How can a protein grip a surface where charged and greasy side chains sit close together? This site, on a sugar ABC transporter ATPase from Paraburkholderia, places a helix of mixed character beside a short strand, and any polar group buried there needs compensation for the water it loses. The binder is a nanobody, whose variable loops are CDR1, CDR2 and CDR3. Every structure and binding effect here is computed rather than measured.

Target sequence: MIYASSARSASSIANCLEGRLPRVHTSRDGNTTELSVGSRPDESYFVTLTPNGHGSVIRVTHGASASNDPPEEELRYAVARCTT

Starting nanobody: QVQLVESGGGMVQPGGSLRLSCAASGFSDEDDMHSWVRRAPGKGPEWVSDISQRRNNTYYADSVKGRFTISRDNAKNTLYLQMNSLKPEDTALYYCVKITLGRDTITNSWGQGTQVTVSS

Modelled complex:
Amino acid sequence: MIYASSARSASSIANCLEGRLPRVHTSRDGNTTELSVGSRPDESYFVTLTPNGHGSVIRVTHGASASNDPPEEELRYAVARCTT
Amino acid sequence: QVQLVESGGGMVQPGGSLRLSCAASGFSDEDDMHSWVRRAPGKGPEWVSDISQRRNNTYYADSVKGRFTISRDNAKNTLYLQMNSLKPEDTALYYCVKITLGRDTITNSWGQGTQVTVSS
């Protein structure tokens, strides 16, 4: 789906995404921060944030649902803003 | 290929104003986003503001809302950040960033930065 690299910490990126996207749930497991985006149980997107050096690697995958809520364009702009 | 050159930094007293410029070359504006990011001494990068070309929308960090204004001049390929009511906590190296929204990736191009120092 989407791959990005950022100088920002995973917590900074996660907080930014929570403020810009609807229906975000965030969980942490070790060094990995995972966000689901969209209404349960049909979340449209999953965002994985992994530390890498001084920053983070961001991976976005589409959920199993066919839904695009929010629209993929809105997700892409939020990720772009929050990883800058 | 993309080159970004920031200018307009300097030393100013609290309450003062500065306008930063970012001259860009060798790129298309389609589906691109432009941002200002700052790095204060001893801290990691902090997002300040962005402007998206397609939507022509502007967004600001809460810490600068009402004081900073991002704009761009497409004819000159130049991005601006007008900074008013400056505070000591705005002291940082300010970078212009171009964000390219590829189909499967998001990539960034960074300028060299321009120093802003707010000191009484």

Numbering runs sequentially along each chain, without an antibody scheme. All changes are to the binder.

## Variant 1

What happens with S35V in CDR1, R54H in CDR2, and I99T and I106V in CDR3? The starting design has no reliable pose, so its contacts are unknown. Predicted affinity falls, and the start remains the best design so far. The variant cannot be placed reliably either, leaving the drop unexplained.

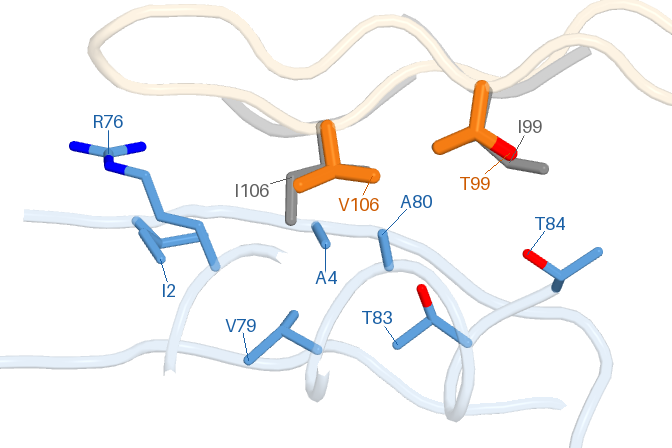
I106V and I99T near target I2, V79 and A80, with old side chains gray, new ones orange and target residues blue. The close-ups each come from a single predicted structure, whose polar contacts are dashed; the text counts only contacts that most of the models share.

## Variant 2

Does D104E, which lengthens an acidic CDR3 side chain of unknown contacts, make a difference? Predicted affinity holds about level, and the change is not kept. The binding mode remains unresolved.

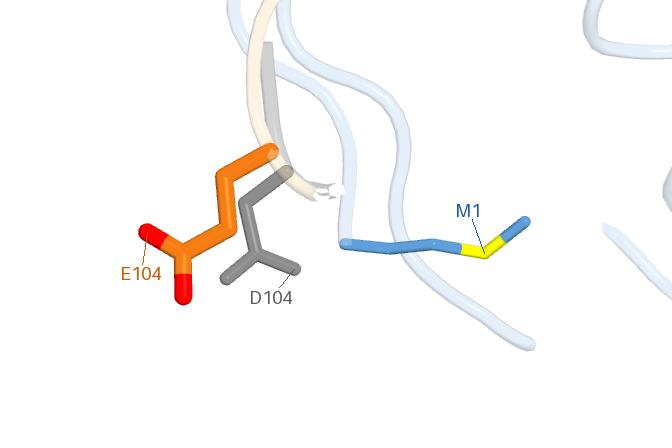
D104E with target M1.

## Variant 3

What does S52R do in CDR2, where the serine has no assignable partner? This variant is expected to be a stronger binder and becomes the best design so far. A definite pose emerges, with binder R52 forming a salt bridge to target E74 and lying against Y77. Arginine's reach and charge probably help anchor the loop on the helix.

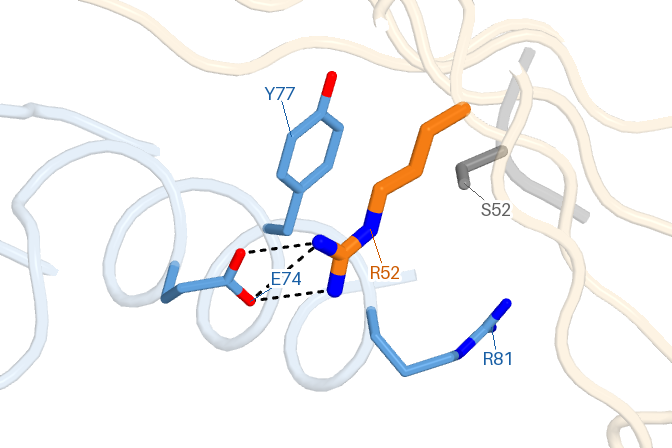
S52R with target E74, Y77 and R81.

## Variant 4

How do T105V and I106R fare in CDR3? Binder T105 rests on target Y3, while I106 nestles against target I2, V79 and A80 and shares a backbone hydrogen bond with Y3. Predicted affinity falls sharply, and the pose becomes uncertain. A charge in that greasy patch is a plausible cause, though the changes are not separated.

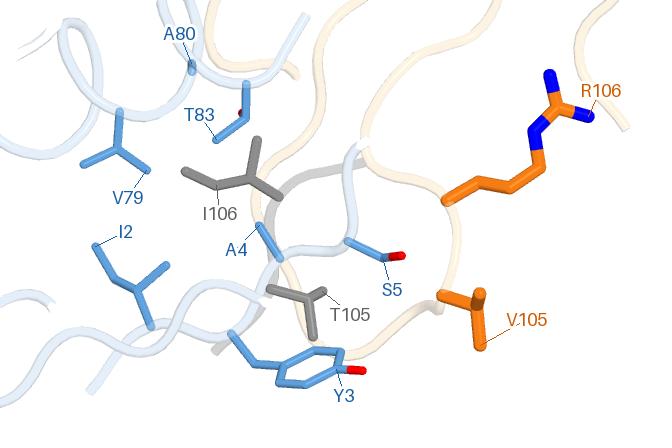
I106R and T105V overlaid on the earlier pose, with target I2, Y3, V79 and A80.

## Variant 5

What follows from D50W in CDR2, where the aspartate forms a salt bridge with target R81? A much weaker binder is expected. No dependable pose remains, presumably because tryptophan removes the charge pair and adds bulk.

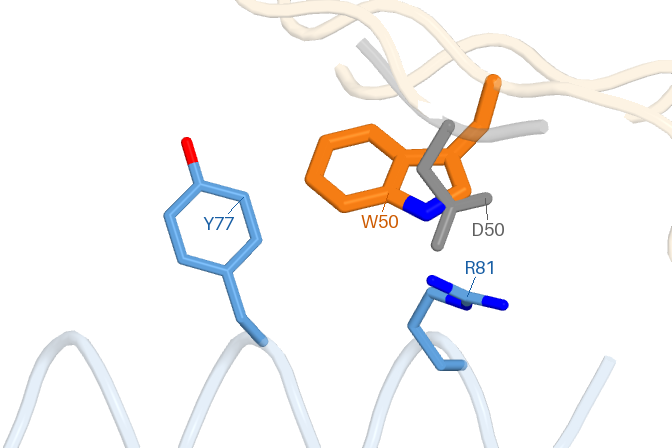
D50W with target Y77 and R81.

## Variant 6

What is the effect of I106V with N108R in CDR3? Binder I106 covers target I2, V79 and A80, whereas N108 only grazes target T83 and T84. Predicted affinity falls. The placement is unclear; valine may fill the patch less well, or arginine may fit poorly at the helix end.

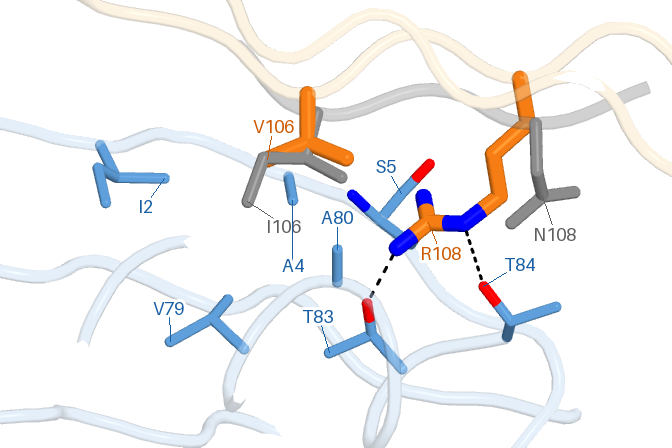
I106V and N108R with target I2, V79, T83 and T84.

## Variant 7

How does the design respond to D104W, at a residue whose backbone pairs with that of target Y3? Predicted affinity is essentially unchanged, so aspartate stays. Tryptophan keeps the same hydrogen bond, which suggests that this contact depends little on the side chain.

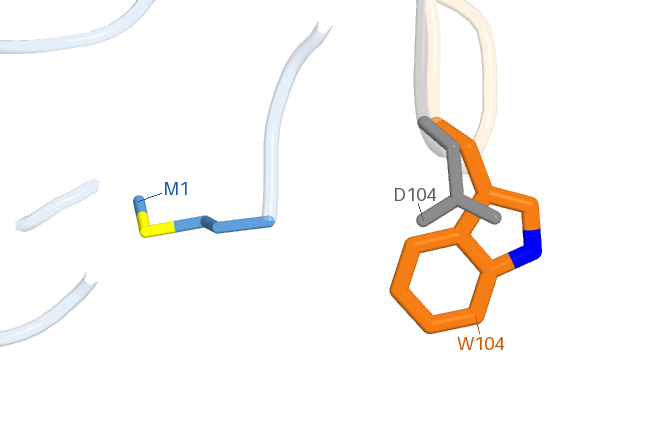
D104W with target M1.

## Variant 8

What does N108H do, given the asparagine's light contact with target T83 and T84? Predicted affinity rises greatly, and H108 joins R52 in the best design so far. Histidine presses against both threonines and hydrogen-bonds to them. Its compact, polar ring seems well matched to residues offering both methyl and hydroxyl groups.

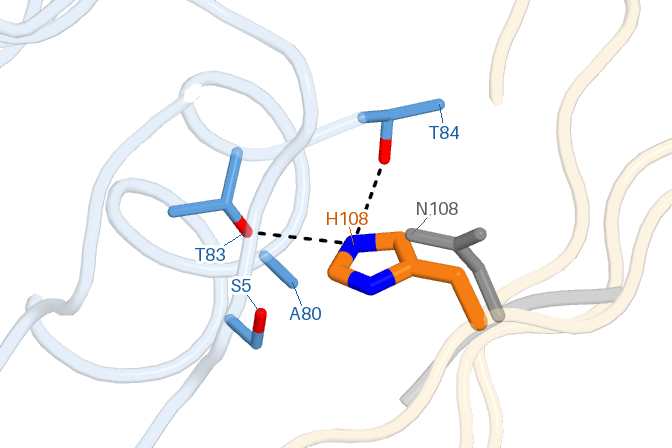
N108H with target A80, T83 and T84.

## Variant 9

What comes of L101R in CDR3, where leucine lies against target R76, Y77 and A80? The variant is expected to be a far weaker binder. It has no trustworthy pose, perhaps because a nonpolar contact gives way to a positive charge beside target R76.

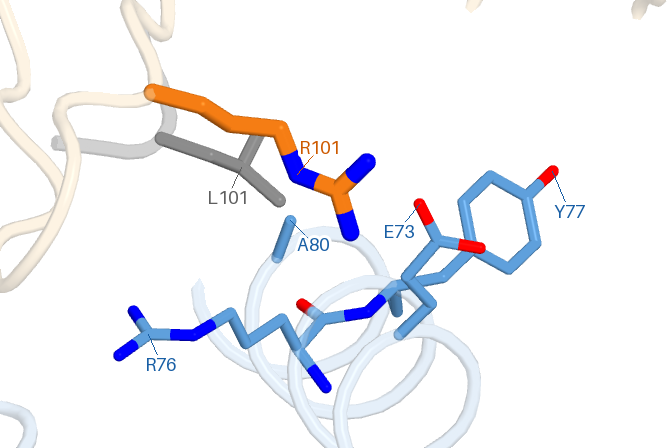
L101R with target R76, Y77 and A80.

## Variant 10

How do D29S, R55T, G102P and D104Y act together? Binder D29 in CDR1 has no lasting contact, and R55 in CDR2 pairs with target E73. The backbones of binder G102 and D104 bond to target R76 and Y3, respectively.

Predicted affinity falls. Binder Y104 keeps its bond and adds contact with target M1, but S29, T55 and P102 hold nothing steadily. Losing the salt bridge and the bond to R76 may outweigh that addition.

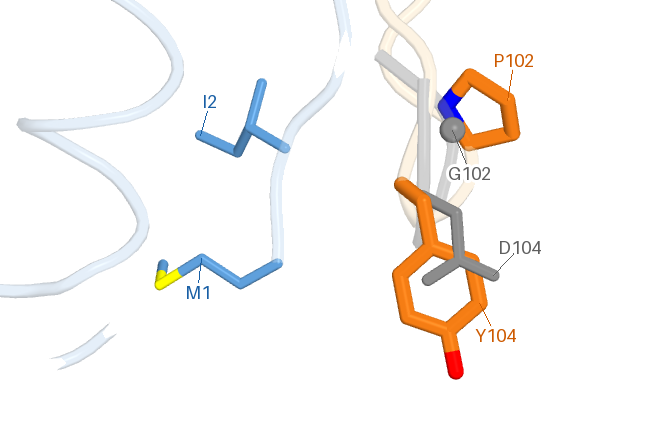
D104Y and G102P with target M1 and I2.

## Variant 11

What about D50I with I99R? Binder D50 pairs with target R81, and I99 sits on target A80. Predicted affinity falls steeply, with no settled pose. Either change could be responsible, since one removes an arginine's acidic partner and the other puts charge against a nonpolar spot.

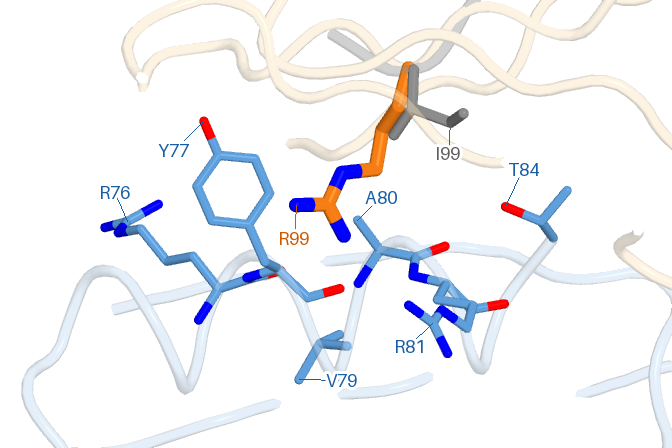
I99R overlaid on the earlier pose, with target Y77, A80 and R81.

## Variant 12

How does I106Y fare where isoleucine meets target I2, V79 and A80? A weaker binder is expected. Tyrosine retains those contacts and the bond to target Y3, and also touches target R76 and hydrogen-bonds to its backbone. The contacts do not explain the decline, though the larger ring may fit less comfortably.

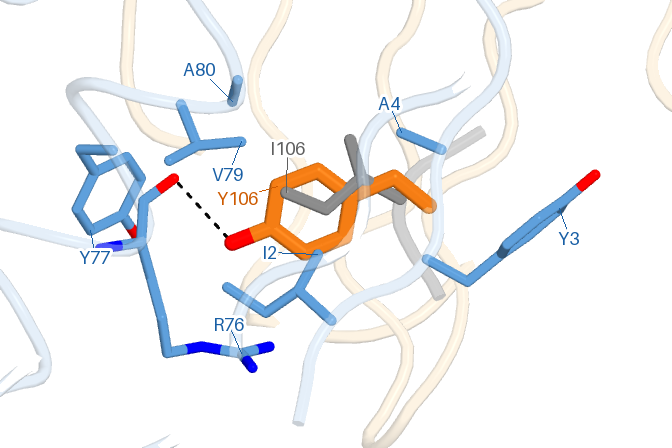
I106Y with target I2, R76, V79 and A80.

## Variant 13

What results from R54Q, R55E, V97L and T105V? In CDR2, R54 skims target E73 and Y77, and R55 forms a salt bridge with E73. In CDR3, V97 leans on target T84 and T105 now just brushes target Y3.

Predicted affinity falls. Binder E55 loses the bridge, while the other positions keep their contacts. An acid near target E73 may be unfavorable, but that change is not tested alone.

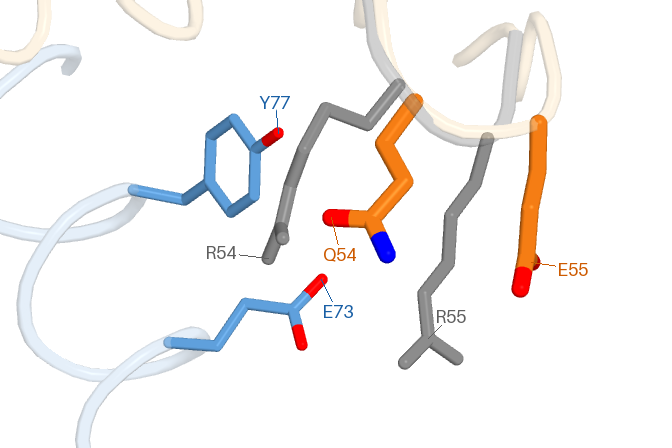
R54Q and R55E with target E73 and Y77.

## Variant 14

Where do D50S, R52N, L101F and D104N lead? Binder D50 and R52 pair with target R81 and E74, L101 rests on the helix, and D104 bonds to the strand backbone. This combination is expected to be a much weaker binder. Its pose is undetermined, plausibly because both salt bridges are removed at once.

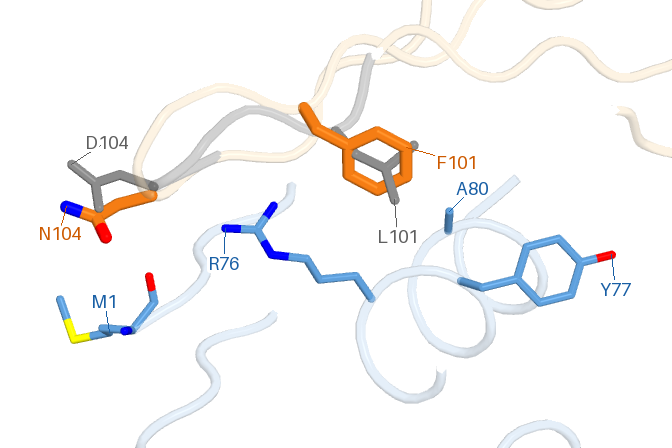
L101F and D104N with target M1, R76, Y77 and A80.

## Variant 15

What happens with D31N and D104Y? Binder D31 in CDR1 has no persistent partner, and D104 makes its backbone bond to target Y3. Predicted affinity rises, and both changes enter the best design so far. Binder N31 lightly touches target Y77, and Y104 preserves the bond. Such small differences neither explain the gain nor show which change supplies it.

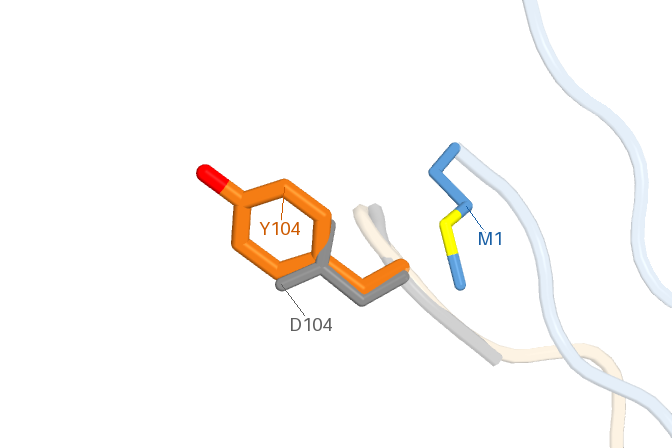
D104Y with target M1.

## Variant 16

How do D50E, R52K, R103S and Y104F play out? Binder D50 pairs with target R81, and R52 engages target E74 and Y77. The backbones of binder R103 and Y104 bond to target R76 and Y3.

Predicted affinity falls a long way. Binder E50 still bridges to target R81 and both backbone bonds survive. However, K52 keeps only target Y77, and binder M33 loses contact with R81. Preserving charge is apparently not enough here, although no single change can be blamed.

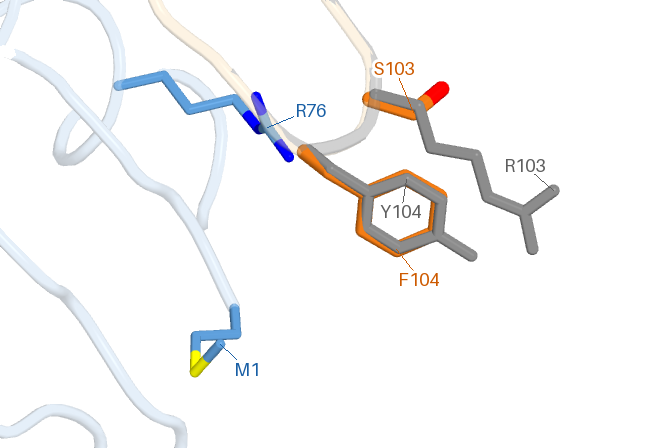
Y104F and R103S with target M1 and R76.

## Variant 17

What do S28T in CDR1, N56G and T58A in CDR2, and L101I in CDR3 do? Of these, only L101 has steady contacts, with target R76, Y77 and A80.

The variant is expected to be a stronger binder, and all four changes carry forward. Isoleucine keeps leucine's partners, and the other three positions still have none. Elsewhere, binder R54 gains a salt bridge to target E73, while binder M33 leaves target Y77. A subtle loop adjustment may be at work, but its source is not isolated.

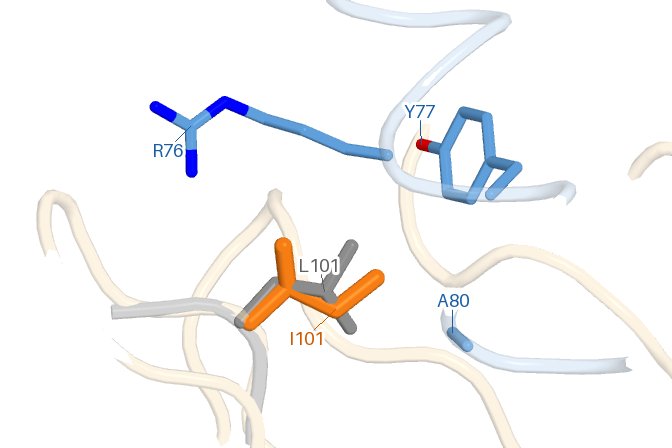
L101I with target R76, Y77 and A80.

## Variant 18

What is the effect of M33W in CDR1, where methionine lies against target A80 and R81? Predicted affinity falls heavily. Tryptophan contacts target Y77 instead. Binder R52 abandons target E74 and Y77 for E73, and binder R54 loses its bridge to E73. The bulky ring probably displaces R52 and upsets the neighboring charge pairs.

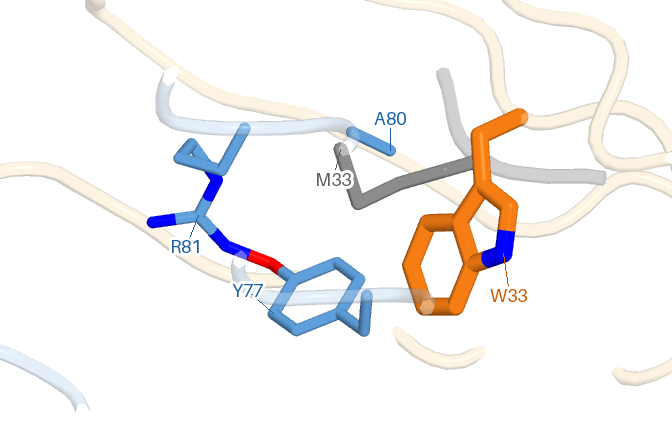
M33W with target Y77, A80 and R81.

## The resulting design

Variant 17 is the overall best, carrying S28T, D31N, S52R, N56G, T58A, L101I, D104Y and N108H. Its interface is modelled with confidence, and it is expected to be a far stronger binder than the start.

Final sequence: QVQLVESGGGMVQPGGSLRLSCAASGFTDENDMHSWVRRAPGKGPEWVSDIRQRRGNAYYADSVKGRFTISRDNAKNTLYLQMNSLKPEDTALYYCVKITIGRYTITHSWGQGTQVTVSS

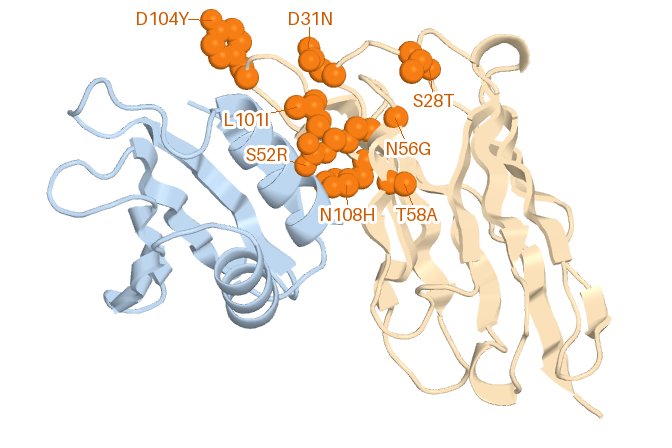
The whole final complex, with the target pale blue, the binder pale orange and side chains that differ from the start as orange spheres.

## What this target wants

Along the helix, the predictions favor complementary charges: binder D50 facing target R81, R52 facing E74, and a CDR2 arginine near E73. At the helix end they favor histidine at binder position 108, hydrogen-bonding to target T83, T84 and the backbone of A80. R52 and H108 are the gains traced to single changes.

The modelled nonpolar contacts favor medium-sized side chains: binder I106 on target I2, V79 and A80, with binder M33, I99 and I101 also gathered around A80. Binder W47 and Y59 flank target R81, while binder V97 and W110 cover target T84. The CDR3 backbone bonds to target R76 through positions 102 and 103, and to target Y3 through 104 and 106, with 104 tolerating varied side chains.

The predictions disfavor tryptophan at binder positions 33 and 50, tyrosine at 106, arginine in the nonpolar contacts, and combinations that break the salt bridges.